Nanobody designs against a Bsp6I family restriction endonuclease

The target is a Bsp6I family type II restriction endonuclease from Gammaproteobacteria, and the binder is a nanobody; each chain is numbered sequentially from its first residue.

Target sequence: MTIANQLNNDDLRHILTAYHHWKILNQTLKKFASRTVNFPEAISEALVCYQLGYIWHNKVKIKTVGDATTLDGKLVEIKATSNFNSDLTSFSPDTKFDILIFARLNLVENKLYLYDLNLNFSQFQQLKVNNTQTILQQQQNGRRPRLRIIETMIIPNNLQPVAVMDLQNLANSLNVNLTQI

Starting nanobody sequence: QVQLQESGGGLVQAGGSLTLSCAVSGLTSLNNVVGWFRQAPGKEREFVAAIKGLGGSTYYTDSVKGRFTISRDNAKNTVFLQMNSLKPEDTAVYYCAAAEVVEYGRYNRPDAYDYWGQGTQVTVSS

This is the structural model for those sequences.
């Protein structure tokens, strides 16, 4: 039952098609505008859940806090950036999780680097967002905490990804026609 | 239908080397996992190593790191366990196991794997 609720190769085919269309959308926008569409949560969450074997809440229509669930019921929060060198990652005041995954897209390589930040929720809440406030303090005031995960956690600690997804290689392996709908 | 067949077990002196093979057929997910477990007499089955089908990420139990190497030849549909610097405590029946998907953090759990081989005996003499 739990395996049936996980993403499969056919789902991955659709996710990769959406990823390609998102890149084309941004290429088109860049011809005349400085603003682009951020890396969509629906794409980044689906890719993470496929790779790590999580139950994606949007696939199984779970209406609860968080993005995904482990097989033993732990809550997974997924954050992503398409800026490989720098992030400013926002969390809702209601954010709650057992596991925090960070997905770091390198657009030049077409590779998605997945990091387990090894933070329980209590440790996360104690992180400072500035010189005077913690995440907990901002959440208690209804604020949206923002972290620079790459600059403050990944680079300084030489944190290694738990997986690297070569999205072009995956698409090639699935014989994905990126113009099909 | 998924099928697993181990080979390469045998008797070897301590300090020696041995290569186990697992012929794998019927796996369809790009995100599949093949692993090796072992069971010594009177002990529970324990995790040794695992490898993912795509990307080739590998995982090892601490007692074998630096001595054992798991690898995969997708053209031959075969997973290998190269065992070097063997010790008498490595003596066990070695099992190949597979699943179409294994959740991150569960690679060392026997219950995460749906398909199992019949096992091959490895005996390390002192």
């Amino acid at each position: 039952m739990t395996i049936a609720n996980q993403l499969n190769n056919d789902d991955l085919r659709h996710i990769l098609t959406a990823y390609h269309h998102w890149k084309i959308l941004n290429q088109t926008l860049k011809k005349f505008a400085s603003r682009t569409v951020n890396f969509p949560e629906a794409i980044s969450e689906a890719l993470v859940c496929y790779q790590l074997g999580y139950i994606w809440h949007n696939k199984v229509k779970i209406k609860t806090v968080g993005d995904a669930t482990t097989l033993d019921g732990k809550l997974v929060e997924i954050k992503a950036t398409s800026n490989f060198n720098s992030d400013l990652t926002s969390f809702s005041p209601d954010t709650k999780f057992d596991i925090l995954i960070f997905a770091r897209l390198n657009l030049v390589e077409n590779k998605l680097y997945l990091y387990d930040l090894n933070l329980n929720f209590s440790q996360f809440q104690q992180l400072k967002v500035n010189n005077t406030q913690t995440i907990l303090q901002q959440q208690q005031n209804g604020r949206r905490p923002r972290l620079r995960i790459i600059e403050t956690m990944i680079i300084p600690n030489n944190l290694q990804p738990v997986a690297v997804m070569d999205l072009q290689n995956l698409a090639n392996s699935l014989n994905v026609n990126l113009t099909q709908i | 239908q998924v099928q697993l067949q181990e080979s390469g077990g045998g008797l070897v002196q301590a300090g020696g080397s041995l290569t186990l093979s697992c012929a794998v057929s019927g796996l369809t997910s790009l995100n599949n996992v093949v692993g090796w477990f072992r069971q010594a007499p009177g002990k529970e089955r324990e995790f040794v190593a695992a490898i993912k089908g795509l990307g080739g990420s590998t995982y090892y139990t601490d007692s074998v790191k630096g001595r054992f190497t798991i690898s995969r030849d997708n053209a031959k549909n075969t997973v290998f366990l190269q065992m070097n610097s063997l010790k008498p405590e490595d003596t066990a029946v070695y099992y190949c196991a597979a699943a179409e998907v294994v959740e991150y953090g569960r690679y060392n759990r026997p219950d995460a794997y749906d398909y199992w081989g019949q096992g091959t005996q490895v005996t390390v003499s002192s």

Every structure and every outcome here is computed, from modelled interfaces, and none is measured in an experiment.

Does P110->L leave the predicted binding affinity of the starting design, the first baseline, intact? Result: Yes, predicted affinity is about the same. P110 sits in the binder's CDR3 but has no steady contact with the target, and L110 has none either. Swapping one nonpolar side chain for another away from the interface probably changes little that the target can feel. The baseline stays as it is.

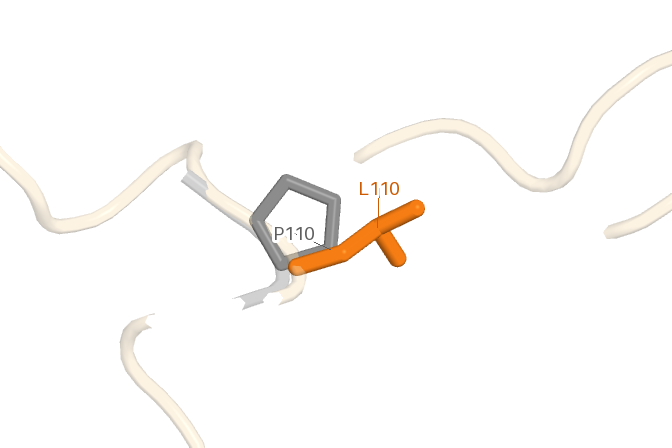
Close-up of P110->L, with the old side chain in gray and the new one in orange; no target residue (these are drawn in blue) is close enough to appear. Here and below, any dashes link polar atoms that lie close in one sampled model; only those that persist from model to model count as bonds in the text.

Assess whether the Y104->T variant is likely to gain or lose affinity for the target. Result: Likely to lose affinity, and by a large margin in the prediction. In the baseline, Y104 in CDR3 pairs backbone to backbone with the target's L52, packs on the target's L52, D116 and V162, and hydrogen-bonds to D116 through its side chain. With T104 the model no longer places the binder reliably. Threonine is smaller and has no aromatic ring, so it probably cannot fill the same space. The baseline keeps Y104.

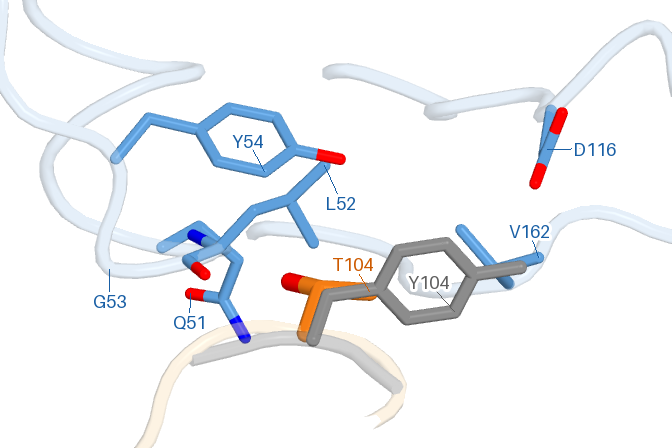
Close-up of Y104->T, with the variant laid onto the earlier design's pose, near the target's Q51, L52, G53, Y54, D116 and V162.

Classify the effect of N31->D plus R106->L on predicted interface affinity: enhancing, neutral, or detrimental? Result: Detrimental, strongly so. N31, in CDR1, makes a backbone hydrogen bond to the target's Y50, while its side chain bonds to the backbone of Y50 and Q51 and packs on both. R106, in CDR3, packs on the target's L71. Neither set of contacts can be trusted in the variant's model. Aspartate brings a negative charge where a neutral amide was, which may hurt, but the pair does not show which mutation matters more. The baseline is unchanged.

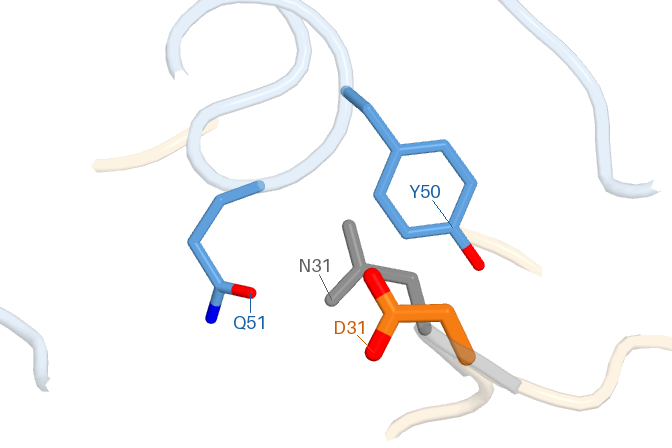
Close-up of N31->D beside the target's Y50 and Q51.

Can the E103->A variant out-bind the baseline in the prediction? Result: No, it falls far short. E103, in CDR3, packs on the target's G53, Y54, T70 and L71, and its side chain hydrogen-bonds to the backbone of L71. It also lies near the target's D72, which carries the same negative charge. Removing that charge might sound helpful, yet the model loses its grip on the binding pose. Alanine is too short and nonpolar to replace the hydrogen bond, and that loss probably outweighs any relief from D72. E103 stays in the baseline.

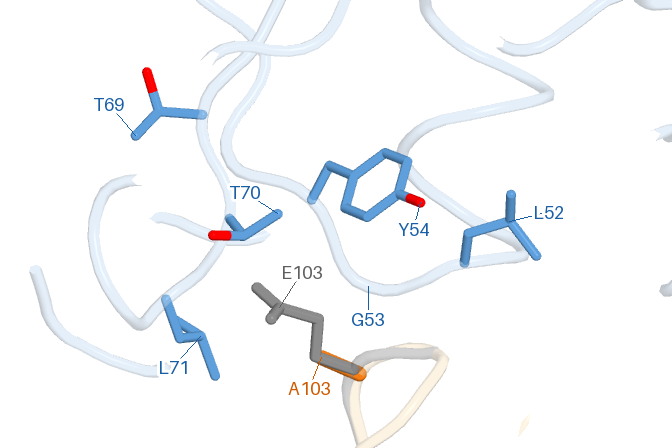
Close-up of E103->A near the target's L52, G53, Y54, T69, T70 and L71.

How would you describe the impact of S29->R, T58->I, N108->G and P110->L, made together, on predicted binding? Result: Positive, most likely, and this design becomes the new baseline. S29, in CDR1, only grazes the target's N9 and Y50; R29 makes light contact with I3, Q6, L7, N8 and N9. The other three positions, one in CDR2 and two in CDR3, have no steady target contact before or after. The longer arginine may help by reaching more of the target, but the mutations arrive together, so the gain cannot be assigned to it.

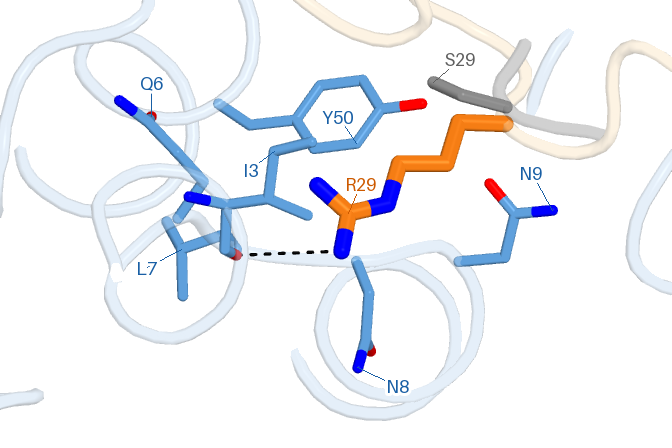
Close-up of S29->R near the target's I3, Q6, L7, N8, N9 and Y50.

Does N31->K leave the predicted affinity of the new baseline intact? Result: No, predicted affinity drops sharply. In this baseline N31 still makes its backbone hydrogen bond to the target's Y50, and its side chain still bonds to the backbone of Y50 and packs there. With K31, the modelled complex gives no dependable pose. Here the mutation stands alone, so the loss belongs to position 31. A long, positively charged side chain is probably a poor stand-in for a compact, neutral amide. N31 is retained.

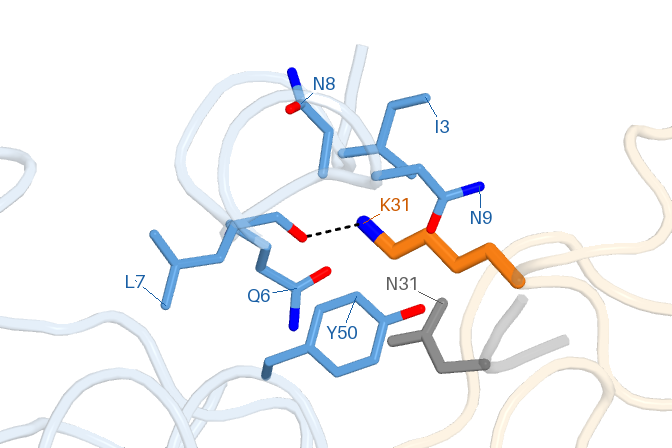
Close-up of N31->K near the target's I3, Q6, L7, N8, N9 and Y50.

Assess whether the variant with R29->T and V101->M is likely to gain or lose affinity for the target. Result: Likely to lose affinity, a plain loss in the prediction rather than a collapse. The light contacts of R29 with five target residues shrink to a slight touch on N9. In CDR3, V101 packs on the target's Q6, whereas M101 packs on G53 instead. The shorter threonine reaches less of the target, which may contribute, but the two mutations are not separated. The baseline keeps R29 and V101.

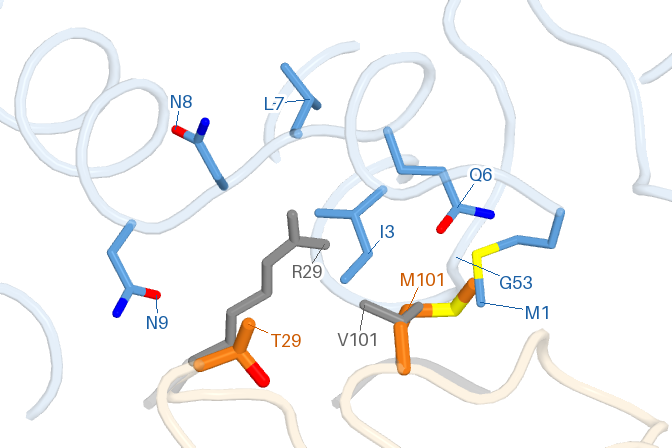
Close-up of V101->M and R29->T near the target's M1, I3, Q6, L7, N8, N9 and G53.

Classify the effect of R29->Y, S57->K, Y104->M and R106->K on predicted interface affinity: enhancing, neutral, or detrimental? Result: Detrimental, by a large margin. Beforehand, R29 lightly touches the target's helix and loop around I3 to N9, S57 in CDR2 brushes Q51, V162, A163 and V164, Y104 holds L52, D116 and V162, and R106 packs on L71. None of this survives with confidence in the model. Methionine lacks tyrosine's ring and hydroxyl, a likely handicap at 104, though the other three mutations may share the blame. The baseline stands.

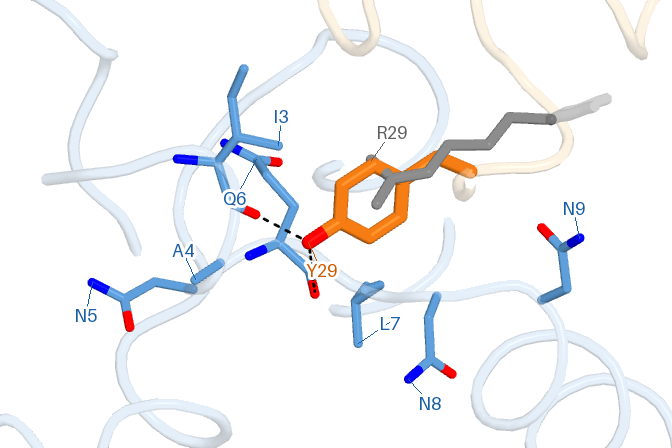
Close-up of R29->Y near the target's I3, A4, N5, Q6, L7, N8 and N9.

Can the variant with L30->P, Y59->I, E103->Q and Y104->I out-bind the baseline in the prediction? Result: No, it falls far short. L30, in CDR1, makes a backbone hydrogen bond to the target's N9 and packs on S173 and L174. Y59, in CDR2, hydrogen-bonds through its side chain to the backbone of V162. E103 and Y104 make the CDR3 contacts described earlier. Four contacting positions change at once and the predicted pose is lost. Isoleucine cannot form the polar bonds that tyrosine's side chain makes at 59 and 104, a probable part of the trouble. All four mutations are dropped.

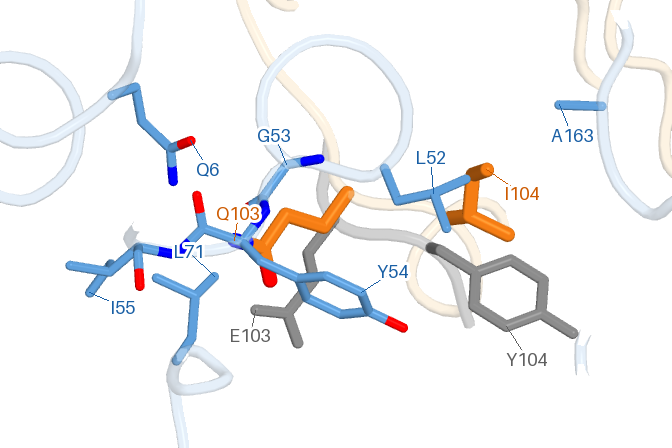
Close-up of E103->Q and Y104->I, with the variant laid onto the earlier design's pose, near the target's Q6, L52, G53, Y54, I55, L71 and A163.

How would you describe the impact of L30->I, S57->F, Y59->F and Y104->D on predicted binding? Result: Negative, most likely, and severely so. The binder again has no reliable modelled placement. The contacts at risk are those of L30 with N9, S173 and L174, the light touches of S57, the bond from Y59 to V162, and the cluster around Y104. Aspartate at 104 adds a negative charge near the target's D116, which is also negative, so repulsion is a reasonable suspicion. The combination cannot prove it, and the baseline does not move.

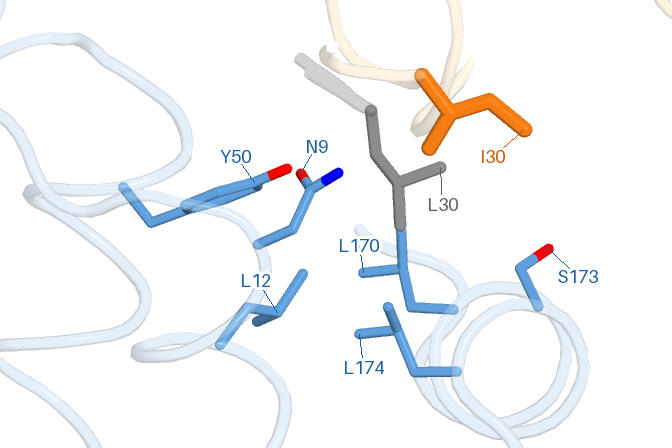
Close-up of L30->I, with the variant laid onto the earlier design's pose, near the target's N9, L12, Y50, L170, S173 and L174.

Do L54->I, V101->R, R106->N and G108->N leave the predicted affinity intact? Result: No, predicted affinity drops heavily. In the baseline, L54 in CDR2 packs on the target's N169 and L170, V101 packs on Q6, and R106 packs on L71; G108 has no steady contact. The variant's model offers no pose worth trusting. Replacing small, nonpolar V101 with a large, charged arginine may disturb the packing, but no single mutation can be held responsible. The baseline keeps all four original residues.

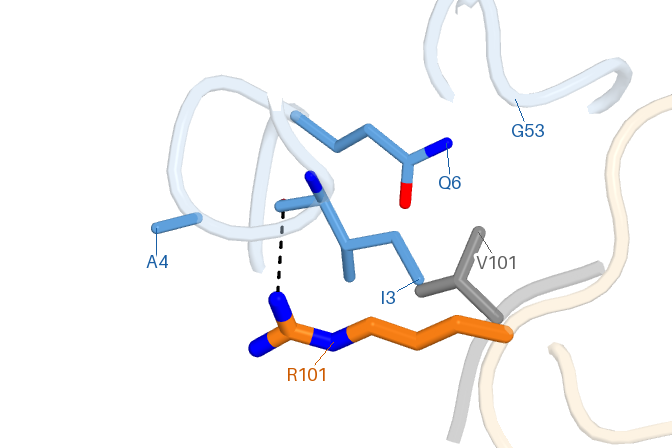
Close-up of V101->R near the target's I3, A4, Q6 and G53.

Assess whether the variant with L30->V and E103->R is likely to gain or lose affinity for the target. Result: Likely to lose affinity, with a large predicted drop. L30 contacts the target's N9, S173 and L174, while E103 packs on Y54, T70 and L71 and bonds to the backbone of L71. Neither interaction is confidently modelled afterward. Arginine reverses the charge at 103 and could in principle suit the nearby D72, but it does not rescue this pair. E103->A alone also fails badly, so position 103 is a plausible culprit, not a proven one. The baseline remains.

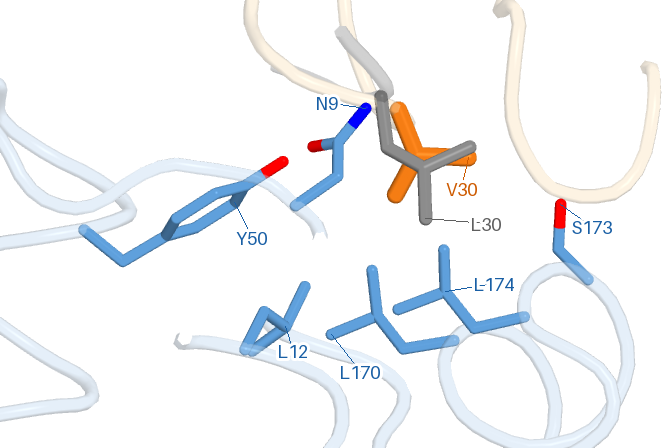
Close-up of L30->V near the target's N9, L12, Y50, L170, S173 and L174.

Classify the effect of L30->I, made alone, on predicted interface affinity: enhancing, neutral, or detrimental? Result: Neutral. I30 keeps the backbone hydrogen bond to the target's N9 and the packing on S173 and L174, and it also packs on N9. Leucine and isoleucine are similar in size and both nonpolar, which probably explains the tie. It also suggests that this mutation was not the main problem when it appeared beside Y104->D. The baseline keeps L30.

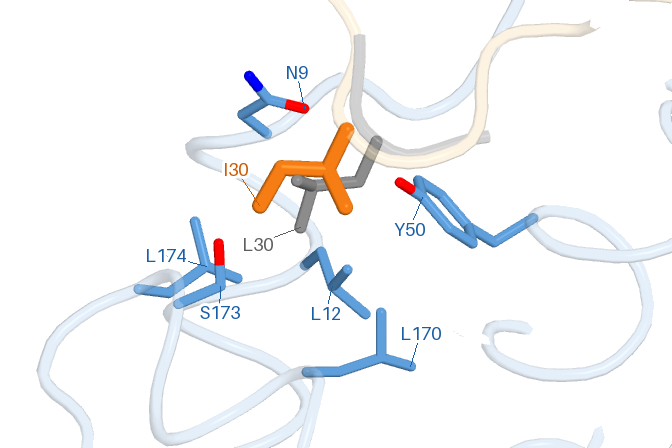
Close-up of L30->I near the target's N9, L12, Y50, L170, S173 and L174.

Can the K52->S variant out-bind the baseline in the prediction? Result: Yes, it can, by a large margin, and it becomes the new baseline. K52, in CDR2, hydrogen-bonds through its side chain to the backbone of the target's Q51. S52 makes only slight contact with Q51, but nearby S57 gains a hydrogen bond to that same residue. A short, uncharged side chain may simply suit this spot better than a long, charged one. Even so, trading one hydrogen bond for another does not fully explain so large a gain.

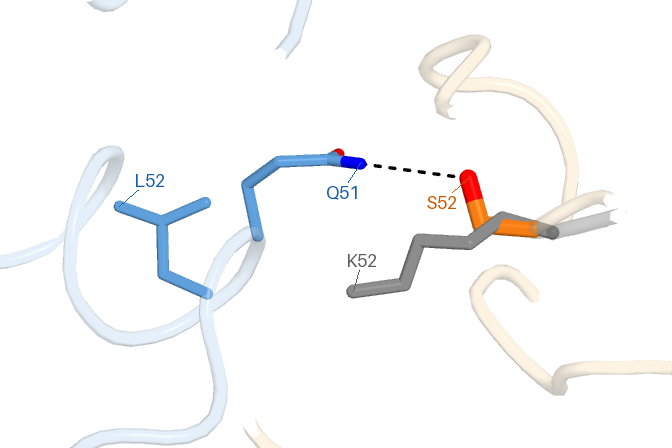
Close-up of K52->S beside the target's Q51 and L52.

How would you describe the impact of N31->E, L54->I, Y104->T and D114->R on predicted binding? Result: Negative, most likely, and strongly so. N31 bonds to the target's Y50 and Q51, L54 packs on L170, and Y104 holds L52, D116 and V162; D114, in CDR3, has no steady contact. The model cannot position the variant with confidence. Y104->T is already damaging alone in the original design, so losing the aromatic ring again is probably enough to explain much of this. The baseline is kept.

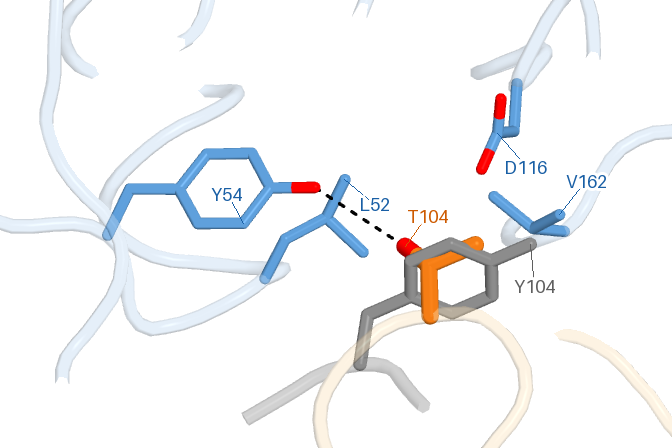
Close-up of Y104->T near the target's L52, Y54, D116 and V162.

Do V34->T and L54->F together leave the predicted affinity intact? Result: No, predicted affinity increases, and the pair is carried forward. V34, in CDR1, has no steady target contact, and neither does T34. L54 packs on the target's L170 alone, while F54 packs on N169, L170 and S173. The larger aromatic side chain probably covers more of this helix, although the contribution of V34->T is not tested separately.

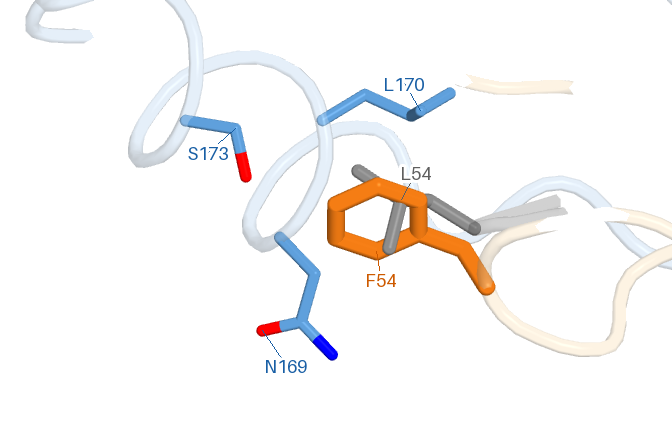
Close-up of L54->F near the target's N169, L170 and S173.

The best design overall is this last one, predicted to be far better than the start. It carries R29, T34, S52, F54, I58, G108 and L110.

Final nanobody sequence: QVQLQESGGGLVQAGGSLTLSCAVSGLTRLNNVTGWFRQAPGKEREFVAAISGFGGSIYYTDSVKGRFTISRDNAKNTVFLQMNSLKPEDTAVYYCAAAEVVEYGRYGRLDAYDYWGQGTQVTVSS

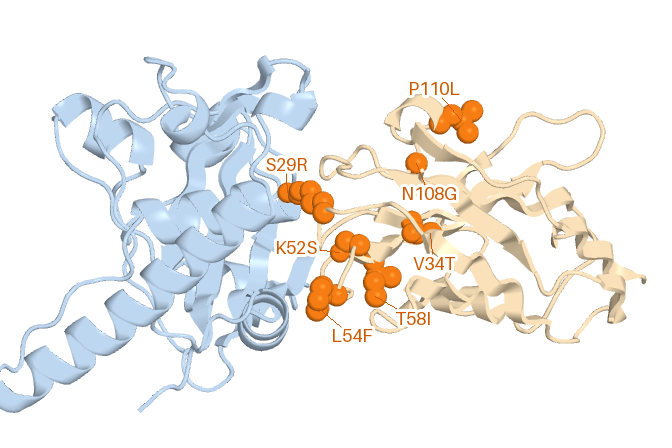
The whole final complex, with the target in pale blue, the binder in pale orange, and the side chains that differ from the start as orange spheres.

What does this target want from a binder? The predictions favor a neutral asparagine at 31, facing the target's Y50 and Q51: K31 fails alone, and D31 and E31 fail in combinations. They favor tyrosine at 104, where an aromatic ring and a polar group meet L52, D116 and V162; threonine fails alone, and no replacement tried there succeeds. They favor glutamate at 103, bonded to the backbone of L71 despite nearby D72; alanine fails alone, while Q103 and R103 fail only in company.

Position 30 needs a nonpolar side chain against S173 and L174, and leucine and isoleucine serve equally well. At 52, short and polar serine is strongly preferred to lysine beside Q51. At 54, a large aromatic side chain looks promising against N169, L170 and S173, and at 29 a long arginine looks useful near Y50 and L7, but both gains come with other mutations.

Y59, V101 and R106 also touch the target in the final model, and every variant that changes them does worse; since none is changed alone, keeping them is caution, not proof. Above all, the predictions advise against putting charge at 31, trimming 103 or 104, or altering several contacting positions at once.